The target is a tetratricopeptide repeat-like protein from land plants (Embryophyta), possibly a single domain of it.

Target sequence: MKEGNPNKRRASILKFFRELPSLDDDGQVLPISGLWNTAMAHPNDPEFIELGIFECMAALIWKGLKNRRWLAHDQNIYIPYYAAHIIGSYTMNMEEFAESAVHAGVIPPLVELLRGRLTWVEQRVAVRALGHLATYASTFTAIANPW

Starting nanobody, numbered sequentially like the target: QVQLQESGGGLVAAGGSLRLSCAASGNIFSIYSMGWYRQAPGKERELVASINFLGYTNYADSVKGRFTISRDNAKNTVYLAMASLKPEDTAVYYCAAEVLLLPPRPPGRPPSEYYWGQGTQVTVSS

Predicted starting complex, target first:
């Protein structure tokens, strides 16, 4: 269930997704783990996808891959894991969501995680997310082609 | 730490309305959700309503359609609008804040910790 004023709530979520990849604040792992917790409770709800969660998650994975100093700060090391896990959860049962994920550009950063660019923990959730995309006719060719 | 300051309880006739407020201070950026629990004499504390930092709400079945939880992020305050009150709603109402803790390794569901207000009495007369 959602708060009764959708305009204020959706604007707040949009701002959160837009700003999150550009922040360098301490403790960012806590709000992202909260996002993960919320997303796991509502894996078939299209609202976060409509507001740009896949673009945000892809950007967070890229940030971790490209900025190891940021990744090593506090608990930011967990952020690529949560981002890839969120992508995998939304793409598990909904082909339309998988299509939106591909359009948002999630495949290249997931492939970098699959290659072990960070740790086996991120690799495991990247395999899961890419595996979901492999099960749908509309998204299979996007992962079968070289990037 | 999180501190919670509640207000708005009292005595009201059946069918009436009340609005509870709870303001959070301290380490407010760690708060995942805020809400209200209630405890009637001889009963266990139960969830009434909660709202998380992204605006997702949860209601007890017994209050759906009658109670509305909302928040003002600028004031770090949640409100419980209680309408069509019944004598069964009589209880001490506790504001609660759920704070997420550092996730375990490998990362999974974050553990949480609850902070509680002092409670405010709501009494609905028949």
């Amino acid at each position: 269930m959602k708060e009764g004023n959708p305009n204020k709530r959706r604007a707040s979520i949009l701002k959160f997704f837009r700003e999150l990849p550009s922040l360098d604040d301490d403790g960012q792992v806590l709000p992202i783990s909260g996002l993960w917790n919320t997303a796991m409770a509502h894996p078939n709800d299209p609202e976060f996808i409509e507001l740009g969660i896949f673009e945000c998650m892809a950007a967070l994975i890229w940030k971790g891959l490209k900025n190891r100093r940021w990744l090593a700060h506090d608990q930011n090391i967990y952020i690529p894991y949560y981002a890839a896990h969120i992508i995998g959860s939304y793409t598990m049962n909904m082909e339309e969501f998988a299509e939106s994920a591909v359009h948002a550009g999630v495949i290249p950063p997931l492939v970098e995680l699959l290659r072990g660019r960070l740790t086996w923990v991120e690799q495991r959730v990247a395999v899961r997310a890419l595996g979901h995309l492999a099960t749908y006719a509309s998204t299979f060719t996007a992962i079968a082609n070289p990037w | 730490q999180v501190q919670l300051q509640e207000s708005g309880g009292g005595l009201v006739a059946a069918g009436g309305s009340l609005r509870l407020s709870c303001a959070a201070s301290g380490n407010i950026f760690s708060i995942y959700s805020m809400g209200w629990y209630r405890q009637a004499p001889g009963k266990e504390r139960e969830l009434v309503a909660s709202i998380n930092f992204l605006g997702y709400t949860n209601y007890a079945d017994s209050v759906k359609g009658r109670f509305t939880i909302s928040r003002d992020n600028a004031k770090n305050t949640v409100y419980l609008a209680m309408a069509s009150l019944k004598p069964e709603d009589t209880a001490v109402y506790y504001c609660a804040a759920e704070v997420l803790l550092l996730p375990p390794r490998p990362p999974g569901r974050p553990p949480s910790e609850y902070y509680w207000g002092q409670g405010t009495q709501v009494t609905v007369s028949s």

All structures and binding outcomes here are computer predictions, not measurements.

The first variant makes two edits in the binder's CDR3, P107->G and R109->P. In the starting design, our baseline, P107 rests against target Y78, Y81 and Y82, and R109 hydrogen-bonds to target N37. Predicted affinity decreases sharply, and the model cannot place the binder reliably. Glycine removes a ring that both meets the tyrosines and stiffens the loop, a plausible cost, though either edit could be responsible.

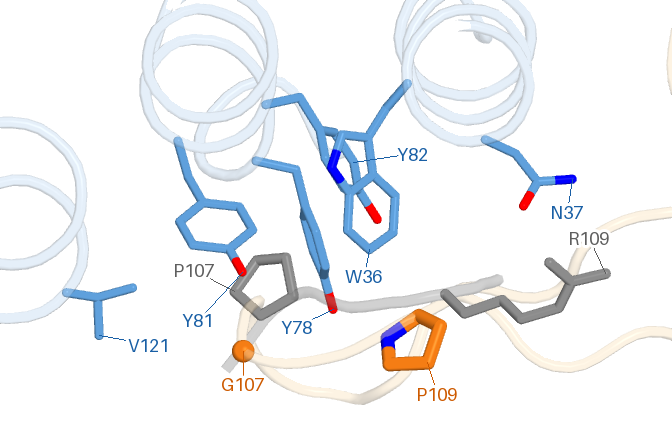
P107->G and R109->P near target W36, N37, Y78, Y81 and Y82, with old side chains gray, new ones orange and target residues blue. Only one of the repeated predictions is pictured each time, with dashes for its possible hydrogen bonds; the text goes by what most predictions agree on, which may be fewer bonds.

Returning to the baseline, we combine N52->F in CDR2 with L102->F in CDR3. N52 hydrogen-bonds to target T38, and L102 leans on target Q75. The calculation strongly disfavors the pair and yields no dependable pose. Phenylalanine cannot reproduce the asparagine's hydrogen bond, and its bulk may be hard to accommodate.

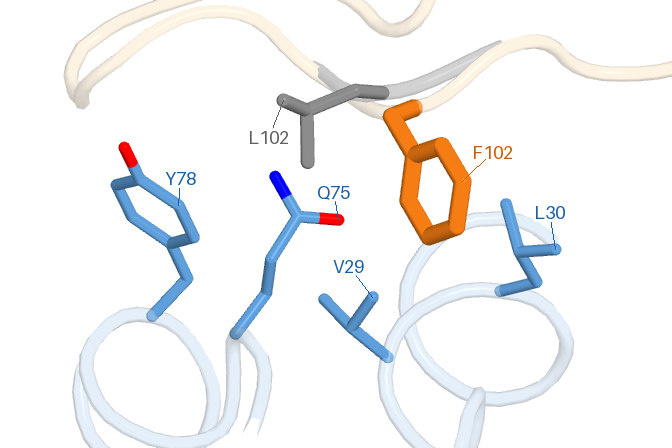
L102->F beside target V29, L30, Q75 and Y78.

Next come L101->I and P107->K. L101 only grazes target L30, whereas P107 sits against the target's tyrosine cluster. The modelled interface deteriorates greatly, leaving the binding position uncertain. Of the two edits, exchanging a compact ring for a long, charged chain is the more drastic and so the likelier cause.

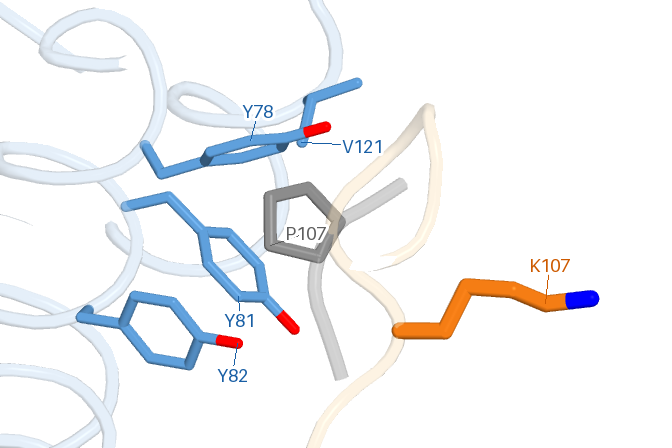
P107->K with target Y78, Y81, Y82 and V121.

N58->Y alters a CDR2 residue with no consistent target contact, and L102->V shortens the leucine that meets target Q75. There is a large decrease in predicted affinity. No trustworthy pose emerges, and the original contacts offer little explanation for so big a loss.

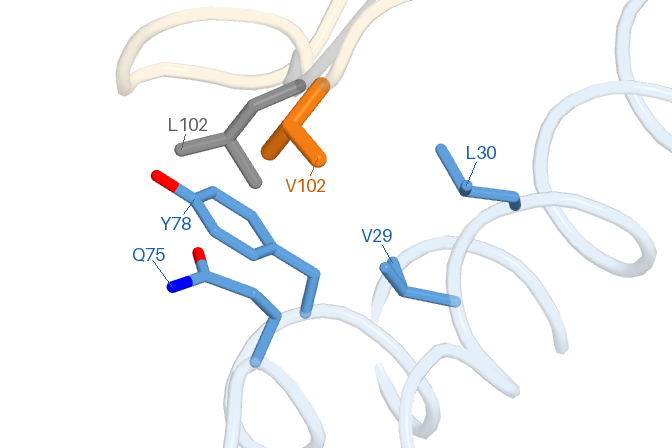
L102->V among target V29, L30, Q75 and Y78.

G55->E and G108->T replace two glycines that bind through their backbones: G55 in CDR2 hydrogen-bonds to the backbone of target E3, and G108 in CDR3 to target Y82. This variant is heavily disfavored by the calculation. E55 lies against target K8 and R9 and forms a salt bridge with K8, but the bond to E3 disappears. T108 merely brushes target W36 and loses the bond to Y82. Binder P107 also leaves Y82, while P106 meets target Y81. The new charge pair apparently cannot make up for the lost backbone bonds.

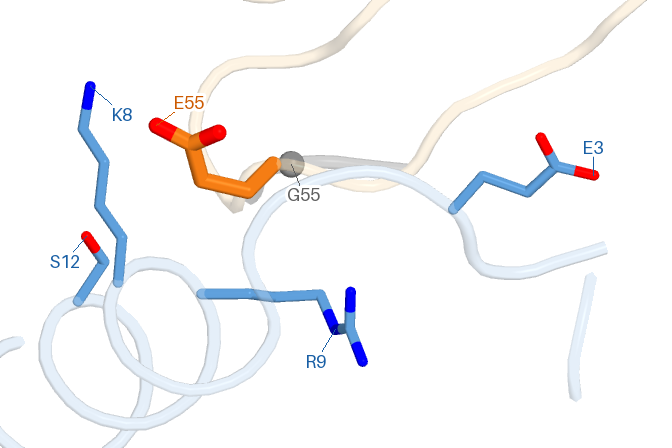
G55->E near target E3, K8, R9 and S12.

Now L102->V is paired with G108->I, changing the side chain against target Q75 and the residue whose backbone bonds to target Y82. Predicted affinity falls steeply, and the complex has no well-defined arrangement. Isoleucine, like threonine, branches close to the backbone and may prevent a loop shape that glycine allows, although the valine could also contribute.

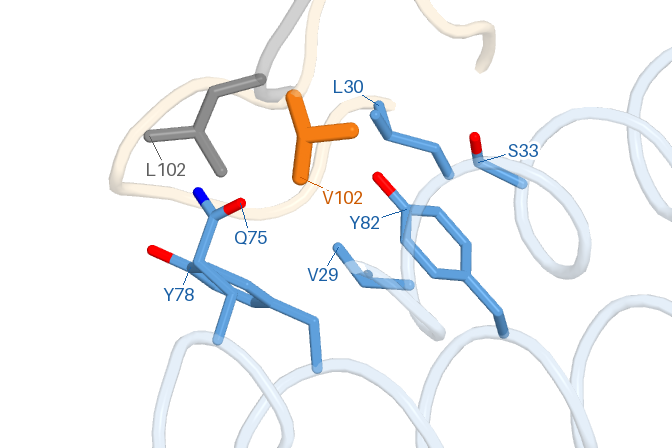
L102->V with target V29, L30, S33, Q75, Y78 and Y82.

The edits L102->T and P107->F affect the contacts with target Q75 and with target Y78, Y81 and Y82, respectively. The modelled interface deteriorates badly, with no reliable placement of the binder. An aromatic ring might seem a natural partner for tyrosines, but phenylalanine is larger than proline and does not constrain the backbone in the same way.

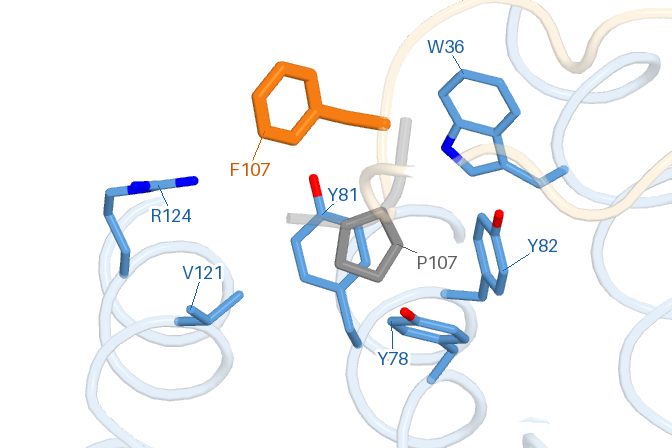
P107->F near target W36, Y78, Y81, Y82 and R124.

With G55->P and G108->L, we revisit the glycines bonded to target E3 and Y82. The calculation disfavors this variant by a wide margin and settles on no clear pose. Proline lacks a backbone NH and restricts the chain, which could disrupt the pairing with E3. Leucine may crowd the loop at 108.

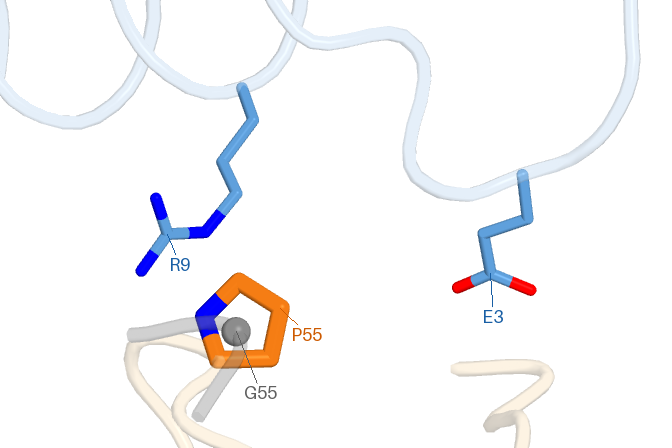
G55->P beside target E3 and R9.

F53->L and Y56->H both lie in CDR2. F53 contacts target F16 and G34, and Y56 nestles among target K2, T38, H42 and F48. Predicted affinity decreases substantially, and the docking becomes uncertain. Both replacements are smaller, so they may leave this largely nonpolar patch underfilled.

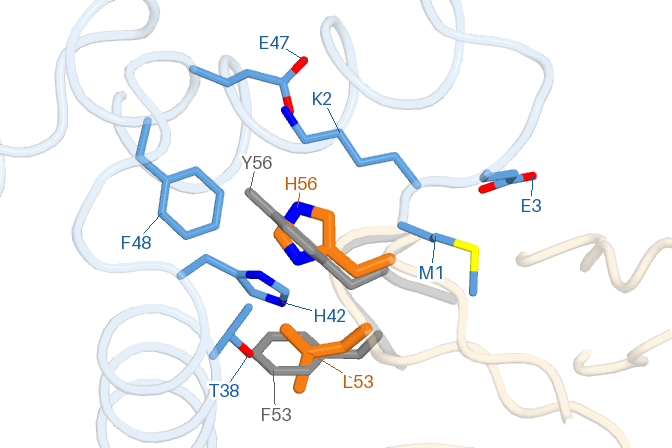
Y56->H and F53->L laid onto the baseline pose, near target K2, T38, H42 and F48.

Also in CDR2 are N52->S and T57->D. N52 hydrogen-bonds to target T38, while T57 pairs its backbone with that of target M1 and touches target E3. The result is strongly disfavored, again without a credible modelled pose. Serine may be too short to reach T38, and aspartate would put a negative charge beside the acidic E3.

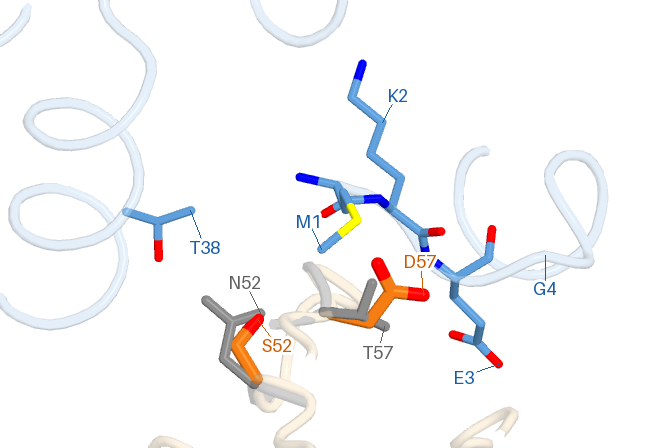
T57->D and N52->S laid onto the baseline pose, with target M1, K2, E3 and T38.

Consider L102->R together with R109->P. The leucine rests on target Q75, and the arginine at 109 hydrogen-bonds to target N37. Predicted affinity increases. R102 keeps the contact with Q75, adds a hydrogen bond to it and forms a salt bridge with target D74. P109 gives up the bond to N37 and lies against target W36. Elsewhere, binder L100 gains contact with target L30, and L54 loses contact with target F16.

Arginine's reach and charge plausibly suit the polar D74 and Q75, while proline suits a tryptophan ring, but the benefit cannot be assigned to either alone. Since R109->P is tolerated here, P107->G becomes the stronger suspect in the first variant. Both new edits enter the baseline.

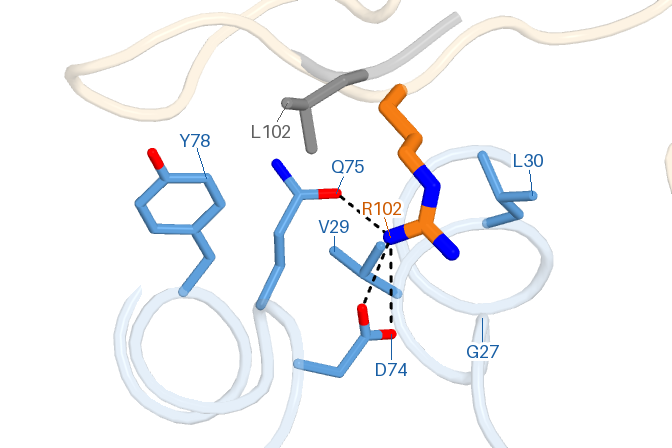
L102->R among target V29, L30, D74, Q75 and Y78.

On this baseline we make Y56->V and P110->T. Y56 contacts target K2, T38, H42 and F48 and now also hydrogen-bonds to target D45. P110 lies against target S33 and W36. The modelled interface deteriorates markedly. V56 makes only glancing contacts and has no bond to D45, while T110 hydrogen-bonds to target Y82 and, through its backbone, to target N37.

Binder L54 regains target F16, and framework residues R71 and N73 reach target E3. However, binder Y32 loses its bond to N37, and G55 and T57 lose their backbone bonds to the target's N-terminus. Removing the large ring at 56 may unseat CDR2, at a cost the new contacts do not repay.

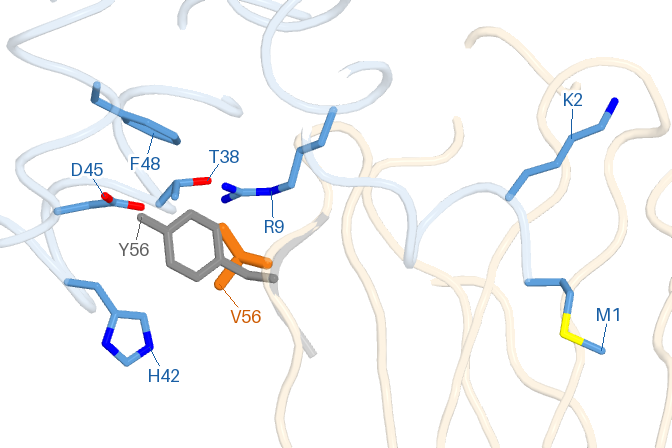
Y56->V with target K2, R9, T38, H42, D45 and F48.

The next variant carries G55->H and R102->P. G55 supplies a backbone bond to target E3, and R102 has the salt bridge to target D74 and the hydrogen bond to target Q75. The calculation favors the pair. H55 preserves the backbone bond, adds hydrogen bonds to target E3 and S12, and fits against both residues and target R9. P102 only skims target L30 and Q75. Binder L54 recovers target F16, T57 settles against E3, and the backbone of framework R71 bonds to E3.

Histidine probably drives the gain, since it adds contacts while keeping the pairing that the glutamate variant lost, though proline may help by shaping CDR3. Evidently the salt bridge at 102 is dispensable in this setting. Both edits are carried into the baseline, joining P109.

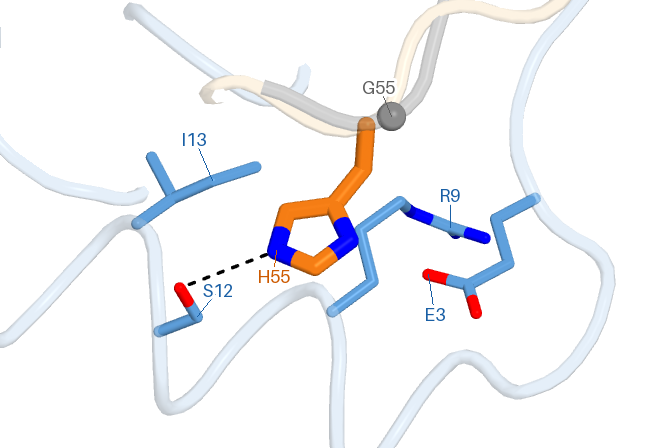
G55->H beside target E3, R9, S12 and I13.

Y56->F and P107->G change the tyrosine that bonds to target D45 and the proline against target Y78, Y81 and Y82. Predicted affinity drops a long way. F56 retains the ring contacts but, lacking a hydroxyl, cannot bond to D45. G107 hardly reaches Y81 and Y82. Binder G108 loses its bond to Y82 and R105 leaves Y78, although P103 and P106 move against Y78 and P102 against target L30. These shifts suggest that P107 holds its neighbours in place, but the missing hydroxyl may matter too.

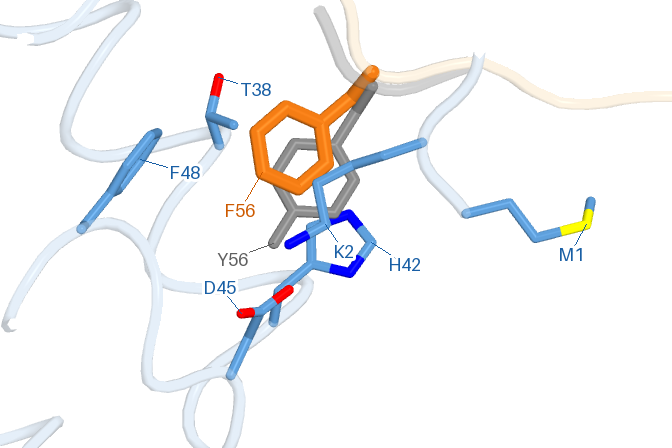
Y56->F with target K2, T38, H42, D45 and F48.

Y59->F edits a CDR2 residue touching target M1, and L100->D a CDR3 residue touching target L30. The modelled interface deteriorates, though less severely than in the previous variant. F59 maintains the contact with M1, whereas D100 makes only faint contact with target L30 and G34. The likelier cost is replacing a hydrophobic partner for L30 with a short, charged side chain.

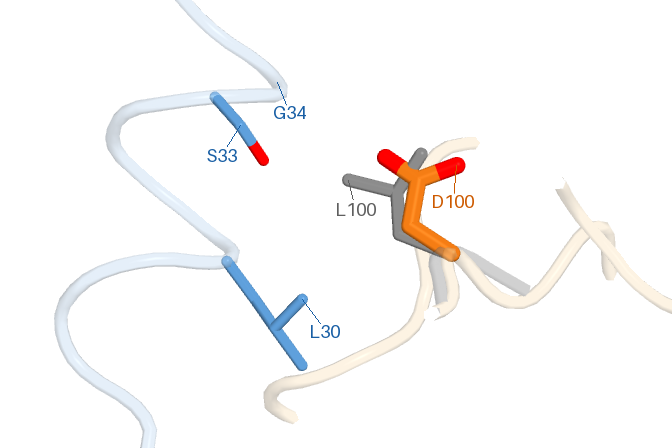
L100->D near target L30, S33 and G34.

Y32->I brings us to CDR1 and is combined with P104->L in CDR3. Y32 lies against target G34 and N37 and hydrogen-bonds to target N37 and T38, while P104 scarcely meets target Y78. The calculation strongly disfavors this variant and finds no convincing pose. Isoleucine offers neither the flat ring nor the hydroxyl of tyrosine, and losing P104 might also loosen the loop.

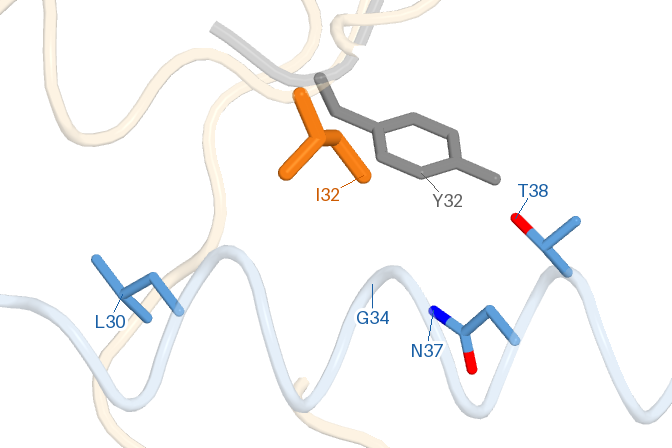
Y32->I among target L30, G34, N37 and T38.

Y56->F is now paired with L101->V. Y56 has its ring against target K2, T38, H42 and F48 and its hydroxyl bonded to target D45, while L101 grazes target L30. Predicted affinity decreases greatly. F56 again keeps the ring contacts without the bond, and V101 remains marginal. Binder P102 draws closer to target L30 and Q75, but L100 leaves L30, H55 no longer rests against target S12, and N73 loses a hydrogen bond to S12. Both variants containing F56 fare poorly, which points to the hydroxyl, although neither isolates it.

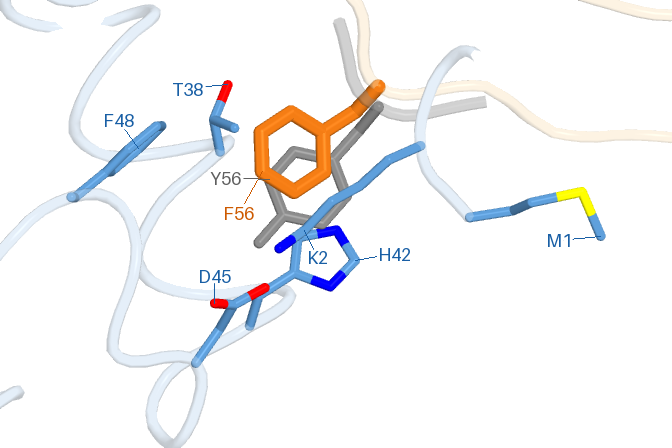
Y56->F near target M1, K2, T38, H42, D45 and F48.

The best design overall is therefore the baseline carrying G55->H, L102->P and R109->P. It has a confidently modelled interface and far higher predicted affinity than the starting nanobody.

Final sequence: QVQLQESGGGLVAAGGSLRLSCAASGNIFSIYSMGWYRQAPGKERELVASINFLHYTNYADSVKGRFTISRDNAKNTVYLAMASLKPEDTAVYYCAAEVLLPPPRPPGPPPSEYYWGQGTQVTVSS

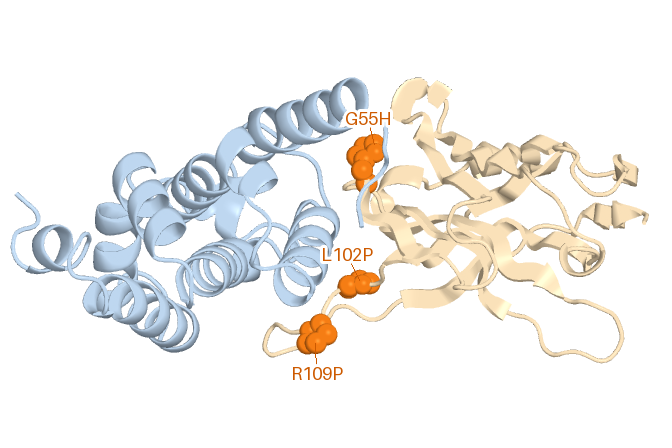
The whole final complex, with the target pale blue, the binder pale orange and the side chains that differ from the start as orange spheres.

For this target, the predictions favor a CDR2 that pairs its backbone with target M1 and E3 through binder positions 57 and 55, with histidine at 55 adding polar contacts to E3 and S12. Binder F53 and L54 cover the hydrophobic surface around target F16. Position 56 appears to need tyrosine, with a ring for target H42 and F48 and a hydroxyl for D45. Binder Y32 and N52 supply hydrogen bonds to the target helix bearing N37 and T38.

In CDR3, the predictions favor proline at 107 against the target's tyrosines, glycine at 108 for the backbone bond to Y82, prolines at 109 and 110 against target W36, and a hydrophobic residue at 100 for target L30. Position 102 accepts arginine or proline, so no particular contact seems essential there. Because every edit comes in a pair, these preferences remain inferences. They argue against shrinking the aromatic residues at 32, 53 and 56, replacing P107, adding a side chain at 108, putting proline at 55, or placing acidic residues at 55, 57 or 100.